A binder for this DUF4878 domain-containing protein from Bdellovibrionota has to satisfy two kinds of chemistry at once. The site mixes greasy methionines, isoleucines and aromatic rings with charged side chains and exposed backbone. Covering the greasy parts can pay, but burying a polar group without a partner carries a cost.

The target sequence: MKLFVFLFLAVLASCVKENAGPESALKDFVESRVGKVIDRAYVLERVSGKMLKSFEAMPAEIFQQFADMKDIKSESFKVLSKSCEDKKCFLTYSVSYLTKKDNKALFSSEVKKVAEMVEVDSKWLIADVNNIKTYHESLEPINLLE

The starting design, a helical minibinder of 94 residues: MREERIERFELYQKHLLLQAESPVSLLERRAELLAIAAADPVFADPYGSLRRYYRAFSRALARVSPDWRGSPRYARLARVFRRAEREYRRRRRR

A model of the two together, with the target as the first chain:
């Protein structure tokens, strides 16, 4: 009786401590917006540092433009490299984005980025994200920014 | 035709904004969208709301990251906004 109860509690504790890796934390954040409407609390629980302060300061109308992606699908998420020291990891990753309407592809993009991940209280959070390269198929580049 | 171009632009807007994982990146994508809309007469909407959006966002970001205001990225966004506003005003002849 007692041994069975202890084994049961140990199993529950193991299940609760899952998913601490920096790759899965980044993947979950990137994919959480795809085809969904997320709220600010969801974002604030998954970011730290400069990103946290920026999202806290973001006016509601601007946050809505970030949060409402219910009509978009992504093709893939892939970590290309990982460099960690202690409680900090830099992940180089790529994401493919595809926007369809009526089974017709309209826009396709592949973006390569670097995420700075930090571990705080046994949870990996996103501290910063920088674009490395963007490949667009149906999109003019940002020539107007030169 | 007109409705299709507007719908296509709205889908493109979401496509670009999905790629923005940070507030600075979001502002950069909004500046790109402004430049596209300013170049196409089907978008007769005034850009006053985008100007308010840019100013409010820039003030919020400056409070959080003061050093960002001196960066080439911020200067580039400001130039894109000013150029698009001038182009929009030229199209609104009286």
């Amino acid at each position: 009786m007692k041994l069975f109860v202890f084994l049961f509690l140990a199993v529950l504790a193991s299940c609760v401590k899952e998913n601490a890796g920096p790759e899965s934390a980044l993947k979950d954040f990137v994919e959480s917006r795809v085809g969904k409407v997320i709220d600010r609390a969801y974002v604030l629980e998954r970011v730290s540092g400069k990103m946290l302060k920026s999202f806290e300061a973001m006016p509601a109308e601007i946050f809505q433009q970030f949060a409402d992606m219910k009509d978009i699908k992504s093709e893939s998420f892939k970590v290309l490299s990982k460099s960690c020291e202690d409680k900090k990891c830099f992940l180089t990753y790529s994401v493919s984005y595809l926007t369809k309407k009526d089974n017709k592809a309209l826009f396709s993009s592949e973006v390569k980025k670097v995420a700075e991940m930090v571990e705080v209280d046994s949870k990996w959070l996103i501290a910063d994200v920088n674009n490395i390269k963007t490949y667009h198929e149906s999109l003019e580049p940002i020539n107007l920014l030169e | 035709m007109r409705e299709e171009r507007i719908e296509r632009f709205e889908l493109y807007q979401k496509h670009l904004l999905l790629q923005a994982e940070s507030p600075v990146s979001l502002l950069e994508r909004r500046a790109e969208l402004l430049a596209i809309a300013a170049a196409d007469p089907v978008f007769a909407d005034p850009y006053g709301s985008l100007r308010r959006y840019y100013r409010a966002f820039s003030r919020a970001l400056a409070r959080v990251s003061p050093d960002w205001r001196g960066s080439p990225r911020y200067a580039r966004l400001a130039r894109v906004f000013r150029r698009a506003e001038r182009e929009y005003r030229r199209r609104r002849r009286r």

Every structure and outcome here comes from computer prediction, with nothing measured. Each trial mutates the parent, the leading design at that point. Mutated residues always belong to the binder, and their contact partners to the target.

## Trial 1: Position 53

Is Tyr53→Asp, in helix 3, beneficial, detrimental or neutral? Beneficial, the prediction says. Tyrosine rests against the target's Ile62. Aspartate keeps that contact and adds a hydrogen bond to Gln65, so a short polar side chain seems able to serve both neighbors, although nearby contacts shift too. This variant becomes the parent.

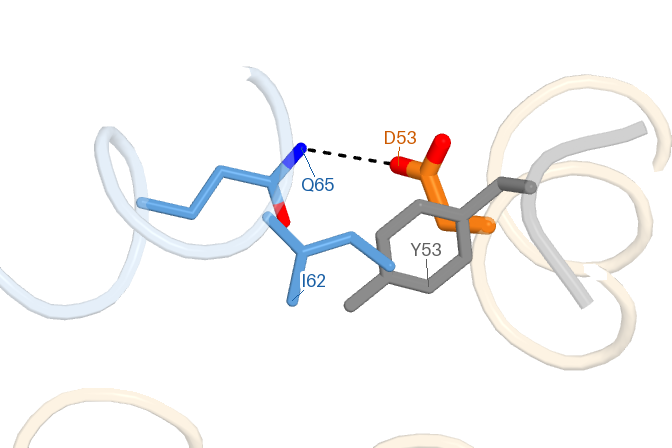
Tyr53→Asp beside Ile62 and Gln65, with the old side chain gray, the new one orange and target residues blue. Here and below, any dashes link polar atoms that lie close in one sampled model; the text follows the consensus of the predictions, so the two can differ.

## Trial 2: Positions 18 and 21

What are Leu18→Asp and Glu21→Leu likely to do to binding? They are expected to diminish it sharply. Glu21, in the loop after helix 1, hydrogen-bonds to the target's Tyr93 and Tyr97 and forms a salt bridge with Lys113. Leucine trades these for nonpolar contact with Phe29, Val30 and Val129. Asp18 stays against Met69 and Ile72 but loses Tyr97 and a backbone hydrogen bond to Arg33. Stranded polar partners and a charge beside greasy residues could both contribute. The parent stays.

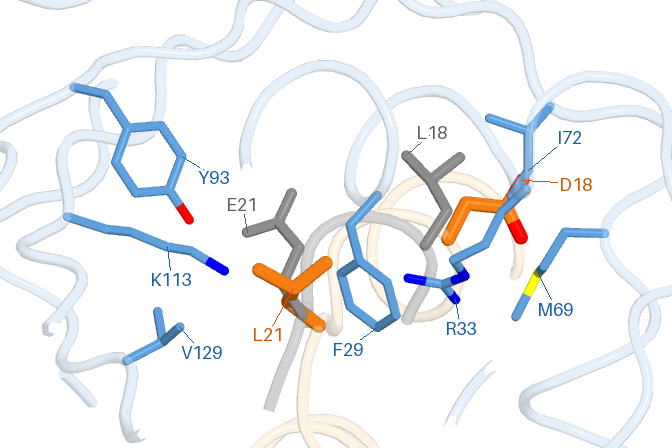
Glu21→Leu and Leu18→Asp among target residues including Phe29, Met69, Ile72, Tyr93 and Lys113.

## Trial 3: Positions 18 and 57

Are Leu18→Asn and Phe57→Leu predicted to strengthen or weaken binding? To strengthen it. Asn18, near the end of helix 1, keeps and loses the same contacts as aspartate did, but is uncharged. Leu57 in helix 3 covers the target's Met58 and Ile62 just as phenylalanine did. Elsewhere, binder Arg5 gains a hydrogen bond to the target's Asn143 backbone. The mutated residues' contacts don't explain the gain, and both are carried forward.

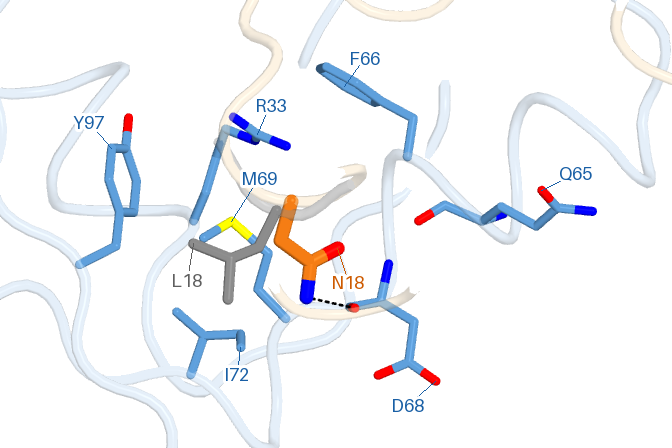
Leu18→Asn with the target's Arg33, Gln65, Asp68, Met69, Ile72 and Tyr97.

## Trial 4: Positions 5, 19 and 21

What is the best estimate for Arg5→Ile, Gln19→Ser and Glu21→Tyr together? They greatly weaken binding, by this estimate, and the model cannot place the binder reliably. In the parent, Arg5 bonds to the Asn143 backbone, Gln19 to Ser109, and Glu21 to Tyr93, Tyr97 and Lys113. Isoleucine has no polar group, serine has a shorter reach and tyrosine lacks the charge, so any of the three could be responsible. None is kept.

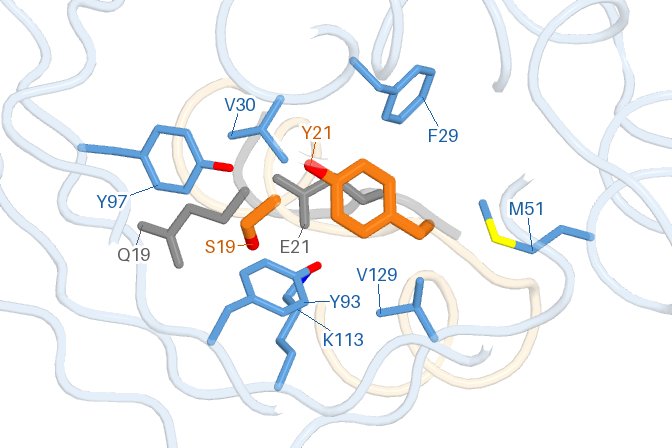
Glu21→Tyr and Gln19→Ser near the target's Tyr93, Tyr97, Lys113 and Val129.

## Trial 5: Positions 19 and 65

Do Gln19→Ile and Ser65→Asp help, hurt or make no difference? They help, in the model. Ser65, in the loop after helix 3, only grazes the target's Lys50, whereas aspartate forms a salt bridge with it. Ile19 gives up hydrogen bonds to Ser109 and Tyr97, but still lies against Tyr97 and keeps its backbone bond to Lys113. Binder Asn18 also recovers the backbone bond to Arg33. The new charge pair is a plausible cause, though it isn't tested alone. Both mutations join the parent.

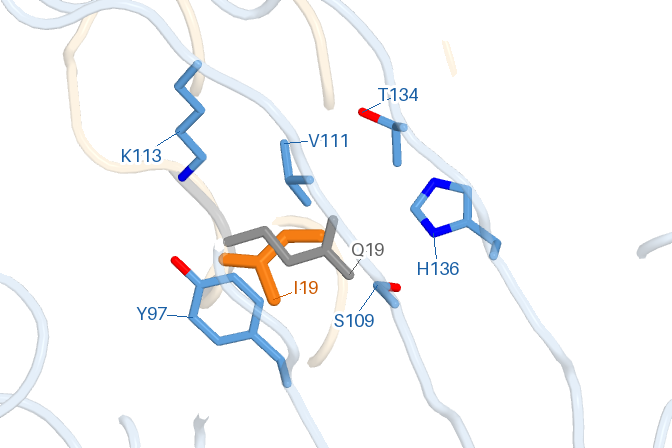
Gln19→Ile beside the target's Tyr97, Ser109, Val111 and Lys113.

## Trial 6: Position 20

What is Ala20→Leu likely to do? It is expected to diminish binding severely, and no dependable bound arrangement emerges. Ala20 begins the loop after helix 1, where its backbone hydrogen-bonds to the target's Arg33. With the main chain lying so close to the target, there is probably too little room for leucine. Alanine stays.

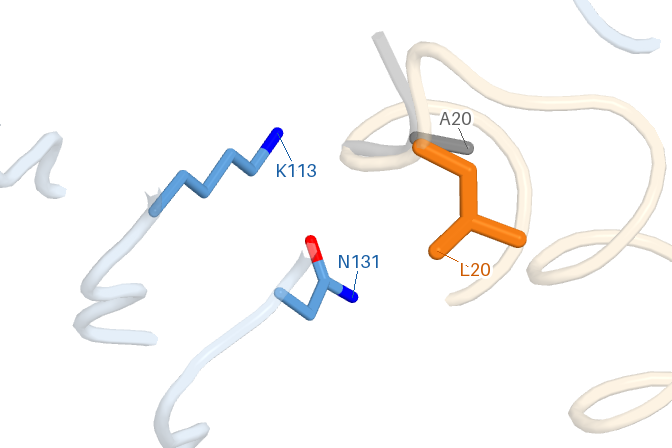
Ala20→Leu with the target's Lys113 and Asn131.

## Trial 7: Positions 18 and 22

Should Asn18→Thr and Ser22→Thr strengthen or weaken binding? They are predicted to weaken it. In this parent, Asn18 hydrogen-bonds to the backbone of the target's Gln65 and Asp68. Threonine loses both bonds and the contact with Ile72. In the loop, Thr22 still touches Met51 and Val129 but drops serine's bond to the Val129 backbone. Threonine's branch may make these bonds awkward at either position. The parent is unchanged.

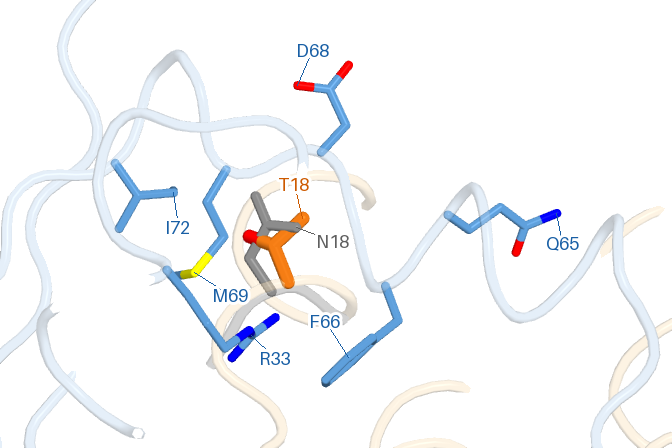
Asn18→Thr among the target's Arg33, Gln65, Asp68, Met69 and Ile72.

## Trial 8: Position 8

Does Arg8→Gln strengthen, weaken or preserve binding? It preserves it, by the model's estimate. Arg8, early in helix 1, lies against the target's Phe107 and Ile142, while glutamine only brushes these and the neighboring loop residues. Neither arginine's charge nor its closer contact appears essential. With no gain, the parent keeps arginine.

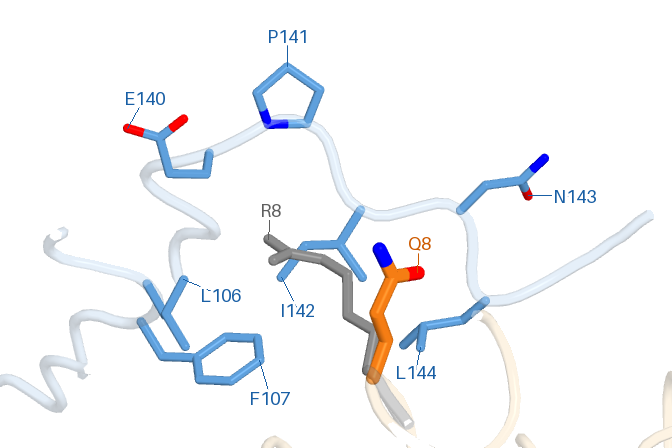
Arg8→Gln near the target's Phe107 and the stretch from Glu140 to Leu144.

## Trial 9: Positions 21 and 25

Are Glu21→Arg and Ser25→Ile beneficial, detrimental or neutral? Strongly detrimental in the prediction, which finds no trustworthy placement for the binder. Arginine would put a positive charge where glutamate pairs with the target's Lys113. Isoleucine, in helix 2, cannot make serine's hydrogen bond to Asn131. Charge repulsion is a natural suspect, but the two effects can't be separated. Both mutations are dropped.

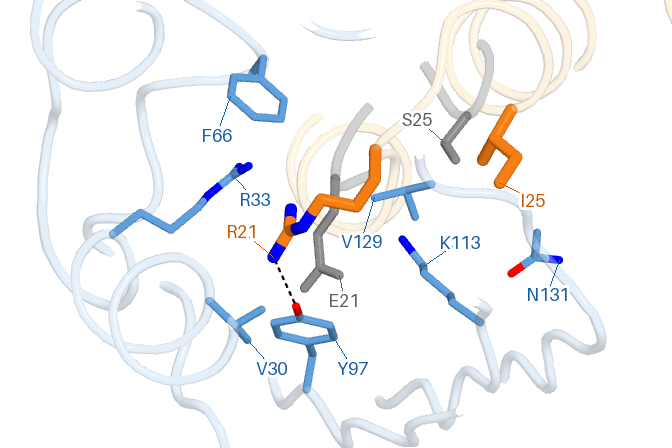
Glu21→Arg and Ser25→Ile with target residues including Arg33, Tyr97, Lys113 and Asn131.

## Trial 10: Positions 8 and 28

What are Arg8→Leu and Glu28→Arg likely to do? The expectation is diminished binding. Leu8 loses the target's Ile142 and only skims Phe107. Arg28, in helix 2, retains faint contact with Asn131 but not glutamate's hydrogen bond. Since glutamine loosened position 8's contacts harmlessly, suspicion leans toward position 28, though leucine may have its own cost. The parent stands.

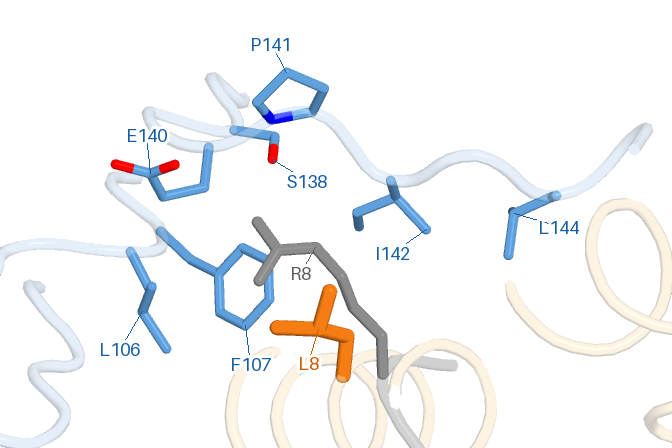
Arg8→Leu near the target's Leu106, Phe107, Pro141 and Ile142.

## Trial 11: Positions 5, 11 and 30

Do Arg5→Lys, Leu11→Glu and Arg30→Phe strengthen or weaken binding? They are predicted to strengthen it. Arg5 has only marginal contact with the target's Asn143 in this parent, while lysine bonds to its backbone and lies along Asn143 and Leu144. Glu11 keeps Phe107 but lets go of Leu106. In helix 2, Phe30 exchanges a hydrogen bond with Gln65 for contact with Ile62, a sensible match of ring and hydrocarbon. The credit can't be divided, and all three are carried forward.

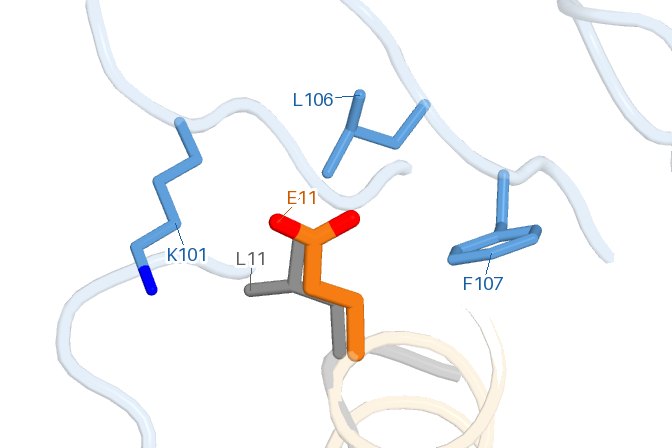
Leu11→Glu beside the target's Lys101, Leu106 and Phe107.

## Trial 12: Positions 9, 13 and 19

What is the best estimate for Phe9→Leu, Gln13→Met and Ile19→Gln, all in helix 1? Binding is preserved, by this estimate. Leu9 takes over the contact with the target's Leu144, and Met13 finds no lasting partner where glutamine scarcely reached Gln65. Gln19 restores its hydrogen bonds to Ser109 and Tyr97, but elsewhere binder Lys5 loses Asn143 and binder Lys14 loses its salt bridge with Asp68. Gains and losses may cancel. The parent is retained.

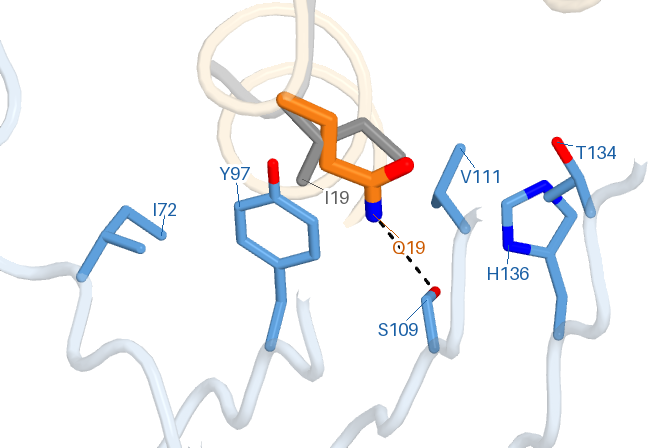
Ile19→Gln with the target's Tyr97, Ser109, Val111 and His136.

## Trial 13: Positions 43 and 61

Are Phe43→Tyr and Leu61→Met helpful, harmful or neutral? Neutral, as modelled. Phe43, in a loop, touches the target's Leu144, and tyrosine fails to hold that contact. In helix 3, methionine grazes Ser54 just as leucine did. Both positions seem peripheral, and neither mutation is adopted.

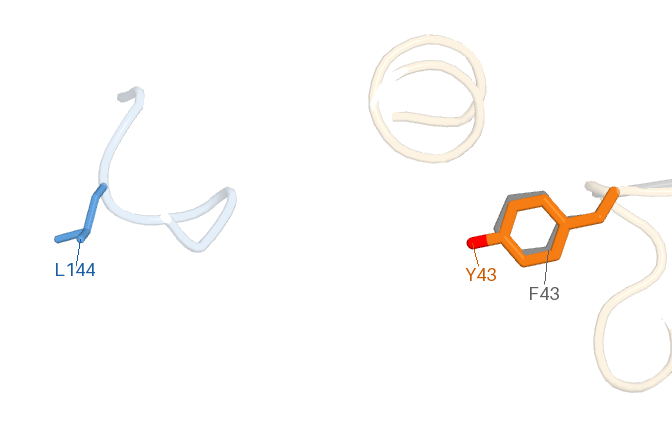
Phe43→Tyr near the target's Leu144.

## Trial 14: Positions 36 and 53

What are Ile36→Arg and Asp53→Arg likely to do? Very little, according to the prediction. Arg36, in helix 2, gives up isoleucine's contact with the target's Leu144. Arg53 keeps both Ile62 and the hydrogen bond to Gln65 and also reaches Glu61, which forms a new salt bridge with binder Arg52. This suggests that hydrogen bonding matters more than the sign of the charge at position 53. The parent carries on.

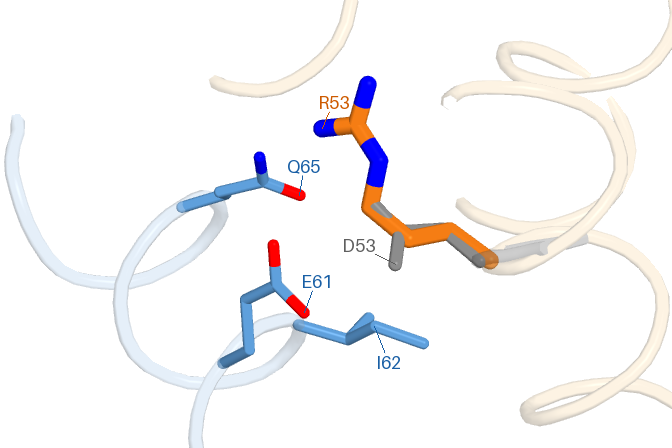
Asp53→Arg beside the target's Glu61, Ile62 and Gln65.

## Trial 15: Positions 19 and 20

Are Ile19→Leu and Ala20→Ile expected to strengthen or weaken binding? To weaken it greatly. Leu19 moves off the target's Tyr97 toward Ser109 and Val111. Ile20 keeps the backbone bond to Arg33 and adds contact with Phe66, but binder Asn18 loses its own bond to Arg33. Given the result with leucine at position 20, crowding there is a reasonable inference, though Leu19 may share the blame. Neither is kept.

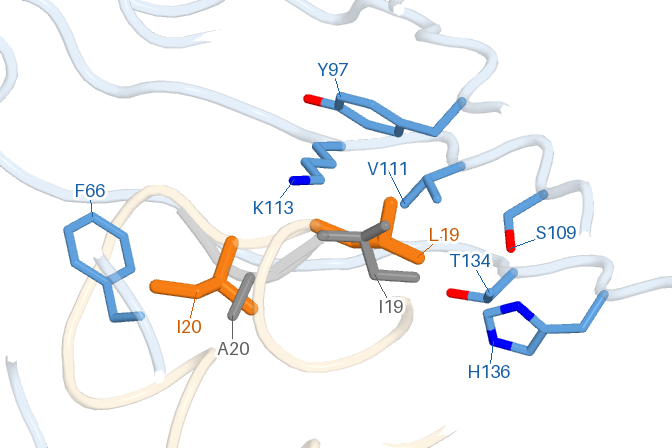
Ile19→Leu and Ala20→Ile among the target's Phe66, Tyr97, Ser109, Val111 and Lys113.

## Trial 16: Position 8 in the current parent

Does Arg8→Gln strengthen, weaken or preserve binding in this setting? It preserves it, by the computed estimate. Arginine now hydrogen-bonds to the target's Pro141 backbone, and glutamine replaces that with contact against Leu144. Binder Lys5 also loses its hold on Asn143, so individual bonds to this target loop appear dispensable. Arginine remains.

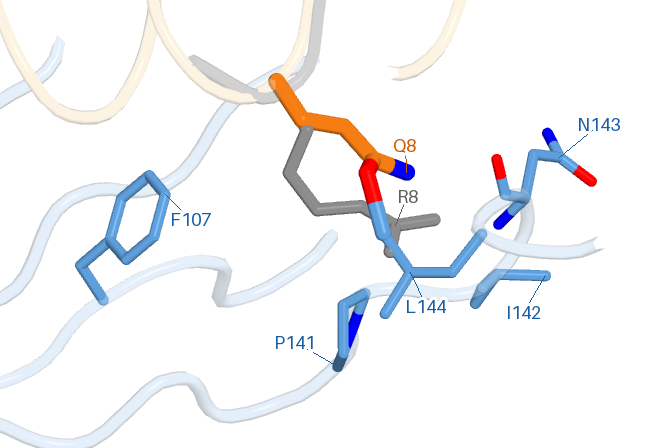
Arg8→Gln with the target's Phe107 and the loop from Pro141 to Leu144.

## Trial 17: Positions 5 and 17

Are Lys5→Pro and Leu17→Arg beneficial, detrimental or neutral? Heavily detrimental in the model, which no longer settles on a credible complex. Proline cannot reproduce lysine's bond to the target's Asn143 and may distort the start of helix 1. Arginine brings a long, charged side chain to the spot where Leu17 rests against Gln65. Either could upset the fit, and both are discarded.

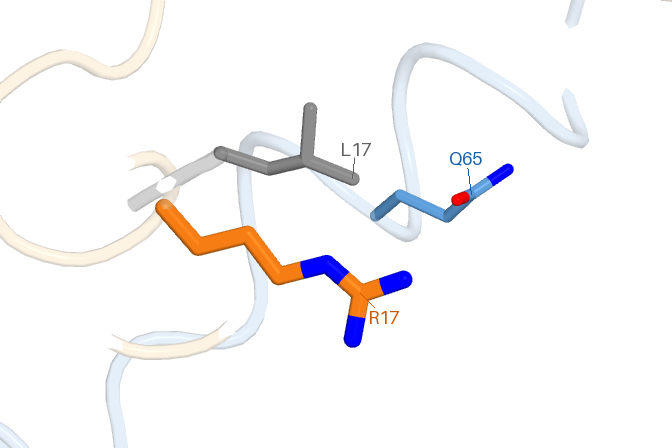
Leu17→Arg near the target's Gln65, with the variant overlaid on the parent's pose.

## What the target wants

The best design is the parent from trial 11, carrying Arg5→Lys, Leu11→Glu, Leu18→Asn, Gln19→Ile, Arg30→Phe, Tyr53→Asp, Phe57→Leu and Ser65→Asp. It is predicted to bind far better than the starting design, with a confidently modelled interface.

Its sequence: MREEKIERFEEYQKHLLNIAESPVSLLERFAELLAIAAADPVFADPYGSLRRDYRALSRALARVDPDWRGSPRYARLARVFRRAEREYRRRRRR

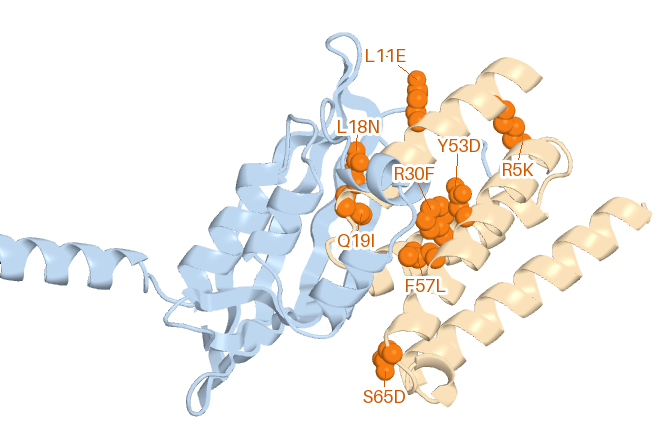
The whole final complex, with the target pale blue, the binder pale orange and side chains that differ from the start shown as orange spheres.

The predictions favor a precise fit at the end of the binder's helix 1 and the following loop. They favor asparagine at 18 and serine at 22 to bond with the target's backbone, a small alanine at 20, and glutamate at 21 to meet Tyr93, Tyr97 and Lys113. Every replacement of Glu21 fares much worse, though always alongside other mutations. Position 19 accepts isoleucine or glutamine against Tyr97. Binder His15, never mutated, adds hydrogen bonds to the target's Thr99 and Ser109.

Further out, the favored design covers the target's Met58 and Ile62 with nonpolar residues at binder positions 23, 26, 30 and 57. It offers Gln65 a hydrogen-bonding side chain from position 53, and Lys50 an acid from position 65. Binder positions 8, 9, 13, 36, 43 and 61 look more forgiving.

The clearest thing to avoid is bulk at position 20. The predictions also argue against combinations that remove the acid at 21, break hydrogen bonds to the target's Asn131 or its backbone near positions 18 and 22, or pair proline at 5 with arginine at 17.